Engineer: The target is the CRISPR-associated endoribonuclease Cas2 from Spirochaetota.

Target sequence: MDFEENGKLISIDPFRNQDKISTKSEKWIVLYDIRDNKRLRKVAKIMENYGIRVQKSVFEIFASSDVIQRLRYRVQKVIMIDDYVLYINVCEEDWQKQIKYGVKACGYEQKDFQIL

Starting antibody Fv: VH: EVKLHQSGAELVNPGASVKISCKAPGYDFTYSFMEWVKQRPGHGLEWIGEIYPYDGGTNYNEKFKDKATFTADTSSNTAYMQLSSLTSDDSAVYYCAKTPFGYWGQGTTVTVSS VL: DIELTQSPSSMYASLGERVTITCKASQDIEDVINWFQQKPGKSPKTLIYHADSLADGVPSRFSGSGSGQDYSLIISSLEFEDMGIYYCLQNYDSPSTFGGGTKLELK

Computed backbone of the complex, before any changes:
Amino acid sequence: MDFEENGKLISIDPFRNQDKISTKSEKWIVLYDIRDNKRLRKVAKIMENYGIRVQKSVFEIFASSDVIQRLRYRVQKVIMIDDYVLYINVCEEDWQKQIKYGVKACGYEQKDFQIL
Amino acid sequence: EVKLHQSGAELVNPGASVKISCKAPGYDFTYSFMEWVKQRPGHGLEWIGEIYPYDGGTNYNEKFKDKATFTADTSSNTAYMQLSSLTSDDSAVYYCAKTPFGYWGQGTTVTVSS
Amino acid sequence: DIELTQSPSSMYASLGERVTITCKASQDIEDVINWFQQKPGKSPKTLIYHADSLADGVPSRFSGSGSGQDYSLIISSLEFEDMGIYYCLQNYDSPSTFGGGTKLELK
């Protein structure tokens, strides 16, 4: 099953792992420091297809490992030598221990993906 | 300074193998894809595949999956491509490049004798 | 596989002329396209990253544009040193693919 995005089917296996698509969802925090405004906007737009912005350069992403591999692939092809991206997988137990304060990233609530 | 340096030209017999090295100092080799590209006269540029040195993950162009094998040594910042079962169609210039193709090696000419 | 159709395959142009080379992708590649110049006997040199970002050290007469499936490399005023072969590359999905190339010659 491919990840759908705006009515477009997207292959989630950039490493040629055949039709094996994991449906097990994992919890990820992705943070980045991008040194150019144009690239920053491009990286952020990529991230918005996969998760919810919680800080200017921090996203929470709930996705299978195959989807994360595709995200990493897309981001790697955009970033340059001075840029930094960190992907943190958090097990469910530790995820539930999070303590959050303050306002989430601005913008409309567009996180209601209908996964059918 | 980012400078990709490839191993020297190879003259090889049909059916043999060759291993091309690409030494890649000057950036974080471990966390950047290394790309491999083939160029034959009159055929333009062909993407062979890529390796992610951190975990050794590879993507191969289907055309080359039985021809090329990538490895990487993070302790020496060196990527390798082995070409096996060589034929005259494998005679070409081969390049390594750092994604997103901002830095290219100087090229390695492989000539397969007939 | 994503096909890149690069046009023209060759062209002649005069010094000072505006040159446009196009690259059409078989699907949306979200601006993940680069442009290269290659001189005889040399490695390719990257001109444009990400559809429209000029690489360091590349003269400002080069620019890139486009979105979705349709992309262009533009040389605003051709100079003698711009002769060579130009390629586009999509790095959006595996396998990455090159356009067929455009040989640019002085008229």

Analyst: All structures and binding changes here are computed by a predictive model, not measured.

Engineer: Numbering sequentially along the heavy (H:) and light (L:) chains, how does L:Asn91→Asp fare?

Analyst: It is predicted to be highly damaging. The asparagine, in CDR-L3, rests against target Lys77. An aspartate might seem a natural partner for lysine, but the model cannot place this candidate reliably, so the cause is unclear.

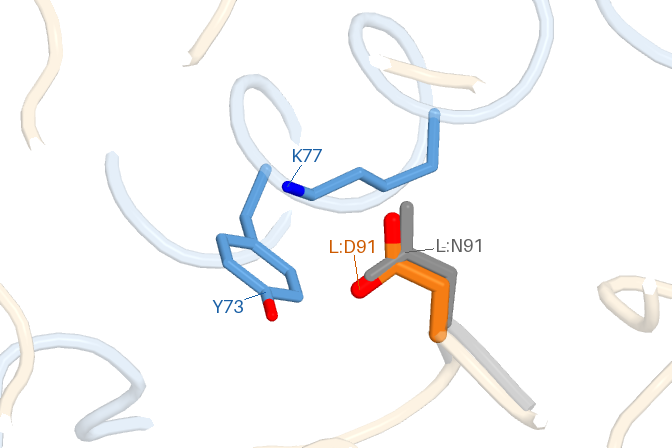
L:Asn91→Asp overlaid on the earlier pose near target Tyr73 and Lys77, with the old side chain gray, the new one orange and target residues blue. Each close-up shows one of several predicted models, with close polar atoms joined by dashes; some don't hold up in repeat predictions, and the text doesn't count them.

Engineer: What about H:Asp55→Glu + L:Tyr49→Met?

Analyst: The pair is inferior to the starting design by the score. H:Asp55 in CDR-H2 has no stable contact, while the framework residue L:Tyr49 lies against target Met80. Losing that ring could matter, but no dependable pose emerges and the two effects cannot be separated.

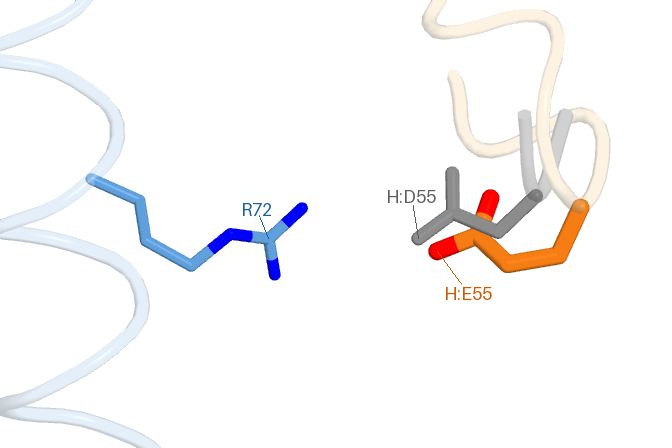
H:Asp55→Glu overlaid on the earlier pose, with target Arg72.

Engineer: And H:Asp55→Ser alone?

Analyst: That is predicted to be helpful, and it becomes the current lead. Where aspartate had no lasting partner, serine hydrogen-bonds to the backbone of target Pro14 and nestles against Phe15 and Asn17. The pose shifts, bringing H:Phe33 and H:Tyr52 against Pro14 too. A small, neutral hydroxyl side chain probably lets this target loop approach more closely.

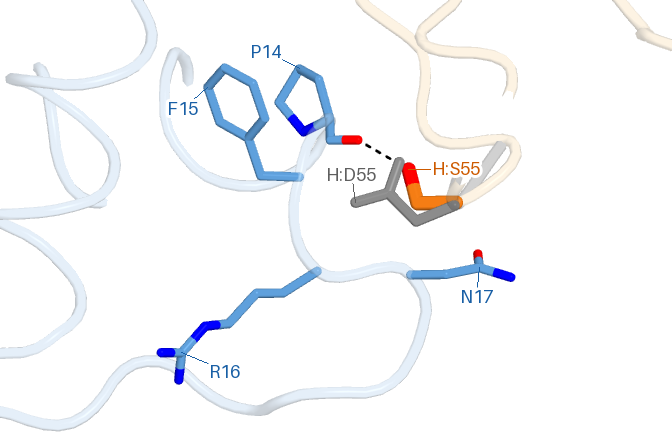
H:Asp55→Ser beside target Pro14, Phe15, Arg16 and Asn17, with the old binder overlaid on the new pose.

Engineer: With that serine kept, what does H:Phe33→Ile + L:Tyr92→Met do?

Analyst: The calculation strongly disfavors it. H:Phe33 in CDR-H1 sits among target Pro14, Phe15, Tyr73 and Gln76, and L:Tyr92 in CDR-L3 both leans on and hydrogen-bonds to target Arg74. Two well-connected rings go at once, and with no trustworthy pose, neither can be singled out.

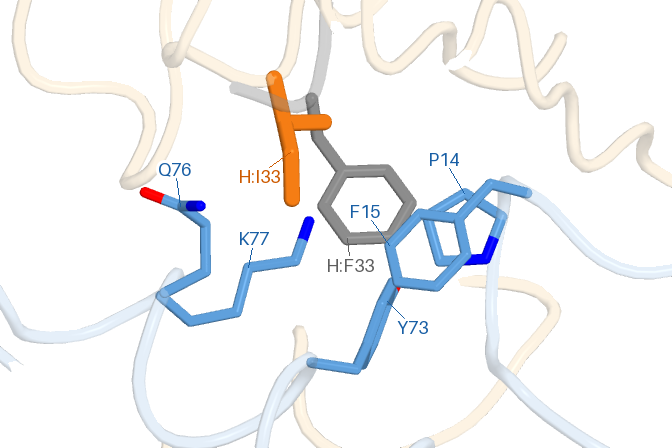
H:Phe33→Ile with target Pro14, Phe15, Tyr73, Gln76 and Lys77.

Engineer: How does H:Glu35→Arg + L:Val32→Ala compare?

Analyst: It is far inferior to the current lead by the score. H:Glu35 forms a salt bridge with target Lys77, which L:Val32 in CDR-L1 only grazes. Arginine facing lysine suggests charge repulsion, but the new pose is uncertain and the smaller alanine may contribute.

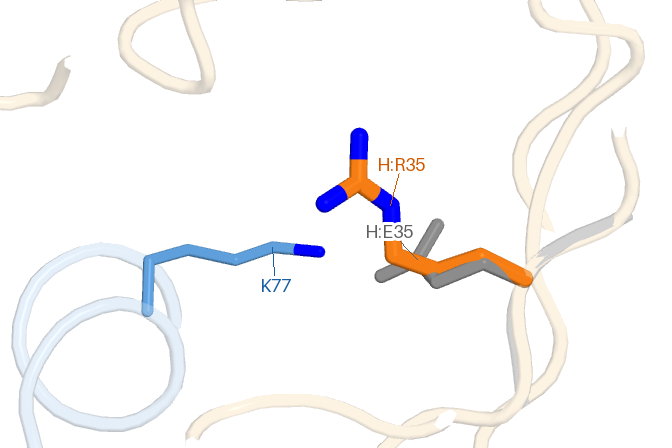
H:Glu35→Arg overlaid on the earlier pose, with target Lys77.

Engineer: What does L:Asn91→Asp do now that H:Ser55 is present?

Analyst: Again it is predicted to be very harmful. The asparagine still contacts target Lys77, and the aspartate again yields no reliable pose. That lysine already has an acidic partner in H:Glu35, so another charge in a sheltered spot may cost more than it returns.

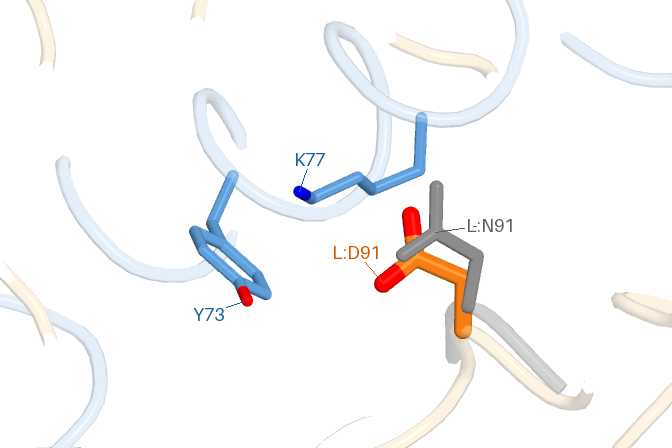
L:Asn91→Asp overlaid on the earlier pose, with target Tyr73 and Lys77.

Engineer: What happens with H:Phe33→Leu + L:Tyr49→Trp?

Analyst: This candidate is disfavored by the calculation. Leucine keeps the contacts with target Pro14, Phe15, Tyr73 and Gln76, and tryptophan still meets Met80. Elsewhere, H:Tyr52 gains a hydrogen bond to target Arg72, but L:Asp52 loses its bonds to Lys38 and Lys42, and L:Tyr92 stops packing against Arg74. Those light-chain losses may outweigh the gain.

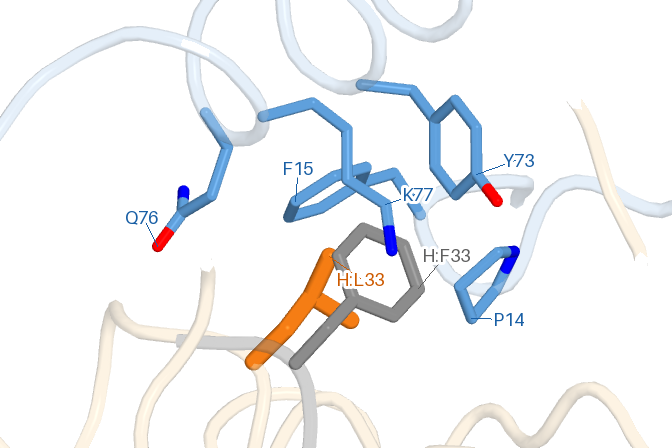
H:Phe33→Leu with target Pro14, Phe15, Tyr73, Gln76 and Lys77.

Engineer: What is the prediction for H:Lys98→Gln?

Analyst: It is predicted to be harmful. This CDR-H3 lysine lies against target Ile81, and the shorter glutamine keeps no regular contact. The H:Ser55 bond to target Pro14 and the L:Asp93 salt bridge to target Arg70 also disappear, suggesting the lysine helps seat the whole antibody.

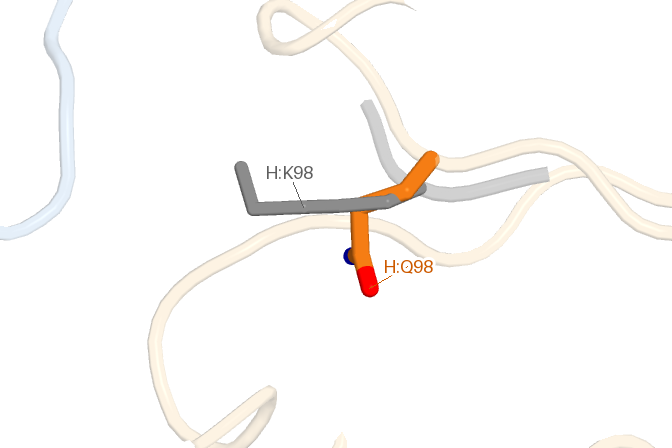
H:Lys98→Gln with the old binder overlaid on the new pose and no target residue near enough to draw.

Engineer: And H:Ser55→Pro + H:Gly57→Arg, both in CDR-H2?

Analyst: Together they are predicted to be severely damaging. Glycine only brushed target Pro14, whereas arginine contacts Phe15 and hydrogen-bonds to its backbone. However, proline loses all of the serine's contacts, and H:Tyr52 leaves Pro14. A rigid proline and the loss of a flexible glycine could each distort the loop.

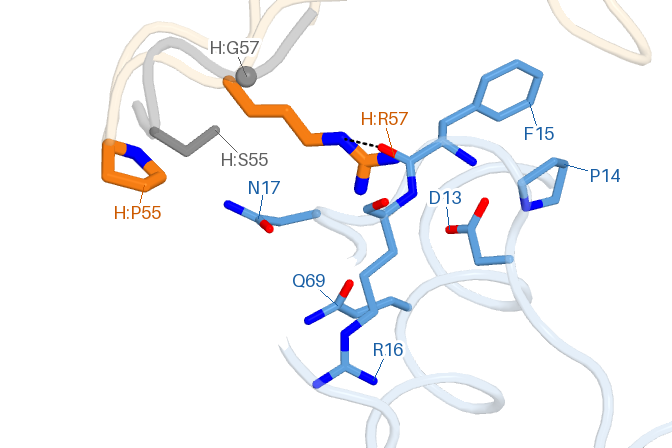
H:Ser55→Pro + H:Gly57→Arg beside target residues Asp13 to Asn17 and Gln69.

Engineer: What if the only replacement is H:Gly57→Phe?

Analyst: That is inferior by the score. The ring reaches target Phe3, which glycine did not, but H:Ser55 loses its hydrogen bond to target Pro14. Bulk here may keep CDR-H2 from settling against the target loop, which would also fit the arginine candidate.

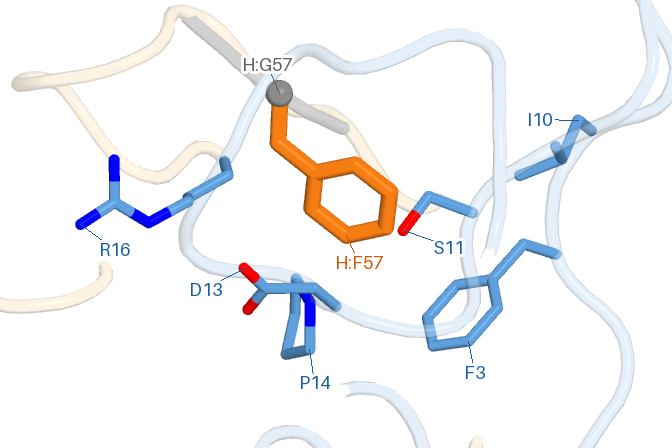
H:Gly57→Phe with target Phe3, Ile10, Ser11, Asp13, Pro14 and Arg16.

Engineer: How about L:Tyr92→Phe?

Analyst: The calculation disfavors it. The ring stays against target Arg74, but both the side-chain and backbone hydrogen bonds to that arginine vanish. H:Tyr52 also loses target Pro14, and L:Asp93 loses Arg70. In this lead, the polar tip may help hold CDR-L3 in position.

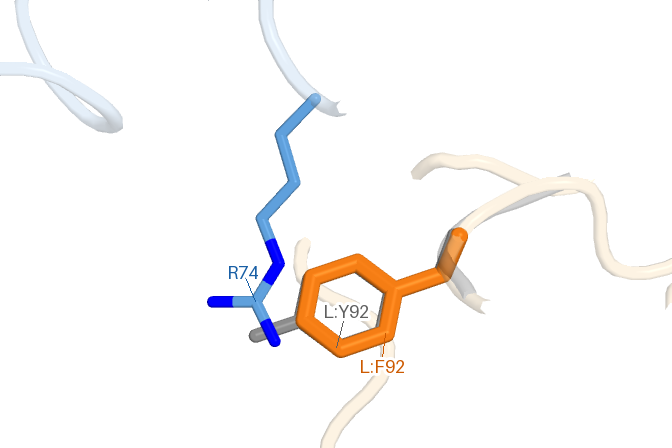
L:Tyr92→Phe at target Arg74, with the old binder overlaid on the new pose.

Engineer: What comes of H:Thr99→Val in CDR-H3?

Analyst: It is predicted to be very harmful. The threonine makes only glancing contact with target Gln76 and Lys77, and the valine candidate cannot be placed with confidence. Those contacts do not explain so large a drop. Since the shapes are similar, the hydroxyl may support the loop or suit these polar neighbors.

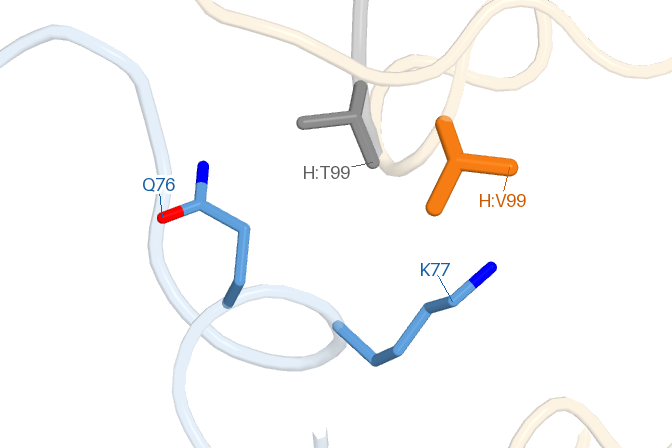
H:Thr99→Val with target Gln76 and Lys77.

Engineer: What about H:Asn59→Asp + L:Asp93→Asn?

Analyst: By the score, this pair is far inferior. H:Asn59 just skims target Pro14 and Tyr73, while L:Asp93 forms a salt bridge with target Arg70. One replacement adds charge beside largely nonpolar groups and the other removes an arginine's charged partner. Either could hurt, and no reliable pose distinguishes them.

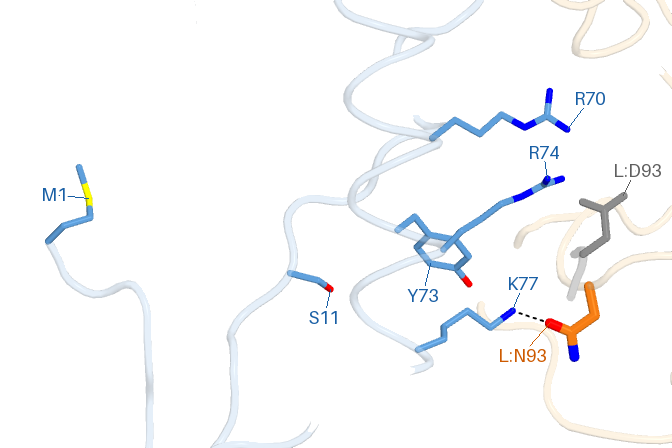
L:Asp93→Asn with nearby target residues including Arg70, Tyr73, Arg74 and Lys77.

Engineer: How does L:Val32→Phe + L:Ser94→Pro do?

Analyst: It is predicted to be highly advantageous and becomes the current lead. Valine scarcely reached target Lys77, but phenylalanine fits against Ile46, Arg74, Lys77 and Val78. Proline turns the serine's faint contact with target Tyr73 into real packing. H:Phe33 also gains target Lys77, H:Tyr52 gains Gln76, and L:Asp52 forms a salt bridge with Lys38. The phenyl ring plausibly fills a nonpolar hollow while proline stiffens CDR-L3, though the credit belongs to the pair.

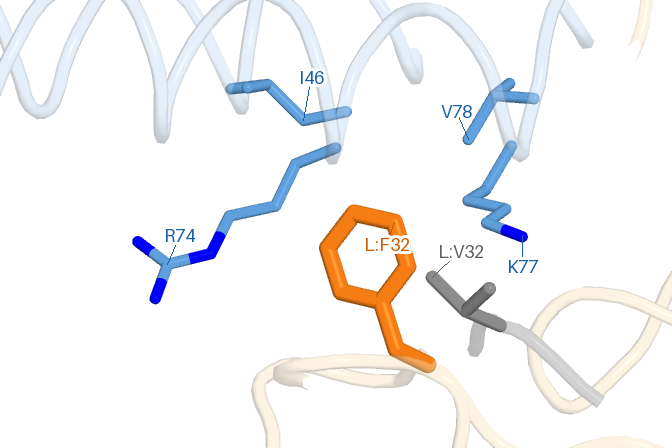
L:Val32→Phe with target Ile46, Arg74, Lys77 and Val78.

Engineer: Carrying those forward, what does H:Glu35→Gln + L:Tyr92→Gln give?

Analyst: It is predicted to be tolerated, about level with the current lead, which stays. H:Gln35 gives up the salt bridge to target Lys77, and L:Gln92 still touches Arg74 but lacks the backbone hydrogen bond. The pose shifts, and H:Phe33, H:Glu50 and H:Tyr52 lose contacts too. Apparently in compensation, L:Glu30 pairs with target Arg74 and the L:Asn91 backbone bonds to Lys77. Neither original residue seems indispensable in this setting.

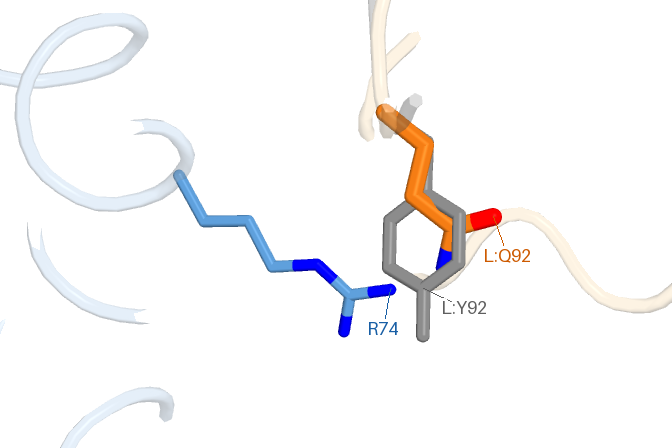
L:Tyr92→Gln at target Arg74, with the old binder overlaid on the new pose.

Engineer: And L:Pro94→Met?

Analyst: That replacement is disfavored by the calculation. Proline sits against target Tyr73, while methionine hardly reaches it, and a new contact between H:Tyr52 and target Ile12 does not make up the difference. The compact, rigid ring seems to suit this spot better than a flexible chain.

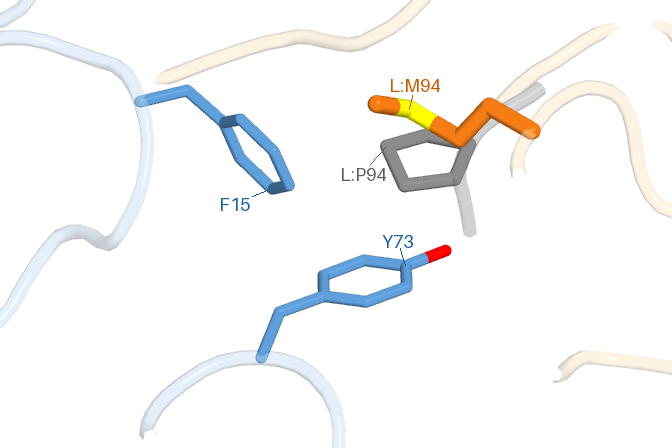
L:Pro94→Met with target Phe15 and Tyr73.

Engineer: What does L:Phe32→Trp + L:Tyr92→Val do?

Analyst: It is predicted to be severely damaging. The phenylalanine contacts target Ile46, Arg74, Lys77 and Val78, and the tyrosine holds Arg74 by packing and a backbone hydrogen bond. Tryptophan may overfill the hollow, or valine may be too short, but no credible pose is available to decide.

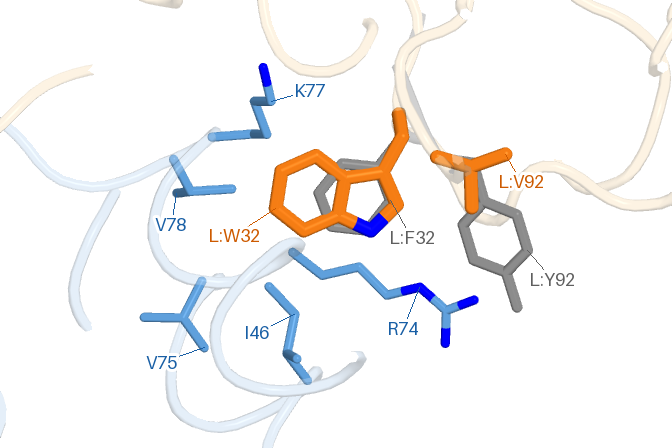
L:Phe32→Trp + L:Tyr92→Val overlaid on the earlier pose, with target Ile46, Arg74, Val75, Lys77 and Val78.

Engineer: Which design is best overall?

Analyst: The one carrying H:Asp55→Ser + L:Val32→Phe + L:Ser94→Pro. It is far superior to the start by the score, with a moderately confident predicted interface.

Its sequence: VH: EVKLHQSGAELVNPGASVKISCKAPGYDFTYSFMEWVKQRPGHGLEWIGEIYPYSGGTNYNEKFKDKATFTADTSSNTAYMQLSSLTSDDSAVYYCAKTPFGYWGQGTTVTVSS VL: DIELTQSPSSMYASLGERVTITCKASQDIEDFINWFQQKPGKSPKTLIYHADSLADGVPSRFSGSGSGQDYSLIISSLEFEDMGIYYCLQNYDPPSTFGGGTKLELK

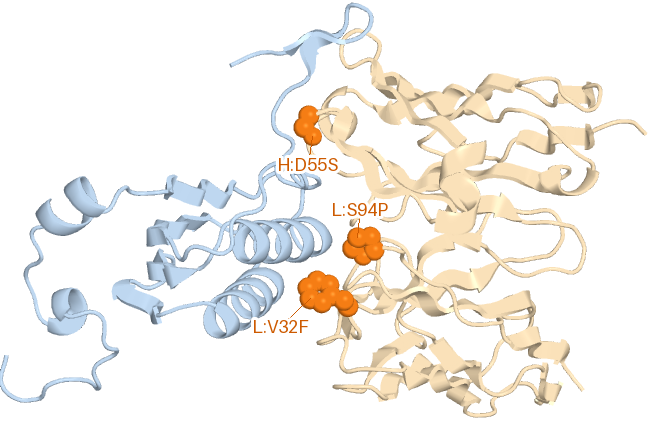
The final complex, with the target pale blue, the binder pale orange and side chains that differ from the start as orange spheres.

Engineer: So what does this target want from a binder?

Analyst: The predictions favor rings around the target helix bearing Tyr73, Arg74, Gln76, Lys77 and Val78. L:Phe32 packs between that helix and target Ile46, L:Pro94 meets Tyr73, and H:Phe33 and H:Tyr52 span Phe15 and Gln76. At the edge, L:Tyr49 and H:Pro100 cover target Met80.

Acidic side chains meet the target's positive charges: H:Glu35 and H:Glu50 at Lys77, L:Asp93 at Arg74, and L:Asp52 at Lys38 and Lys42. Placement matters, since L:91 favors neutral asparagine over aspartate even beside Lys77. Glutamines at H:35 and L:92 are tolerated together.

Near the target's Pro14 loop, the calculation prefers small residues, serine at H:55 and glycine at H:57, although the serine's early contacts are not evident in the final interface. It also favors keeping H:Lys98 and H:Thr99.

The single replacements to avoid are aspartate at L:91, glutamine at H:98, valine at H:99, phenylalanine at H:57 or L:92, and methionine at L:94. Arginine at H:35, proline at H:55, tryptophan at L:32 and aliphatic residues at H:33 appear only in disfavored pairs, so the predictions warn against them less firmly.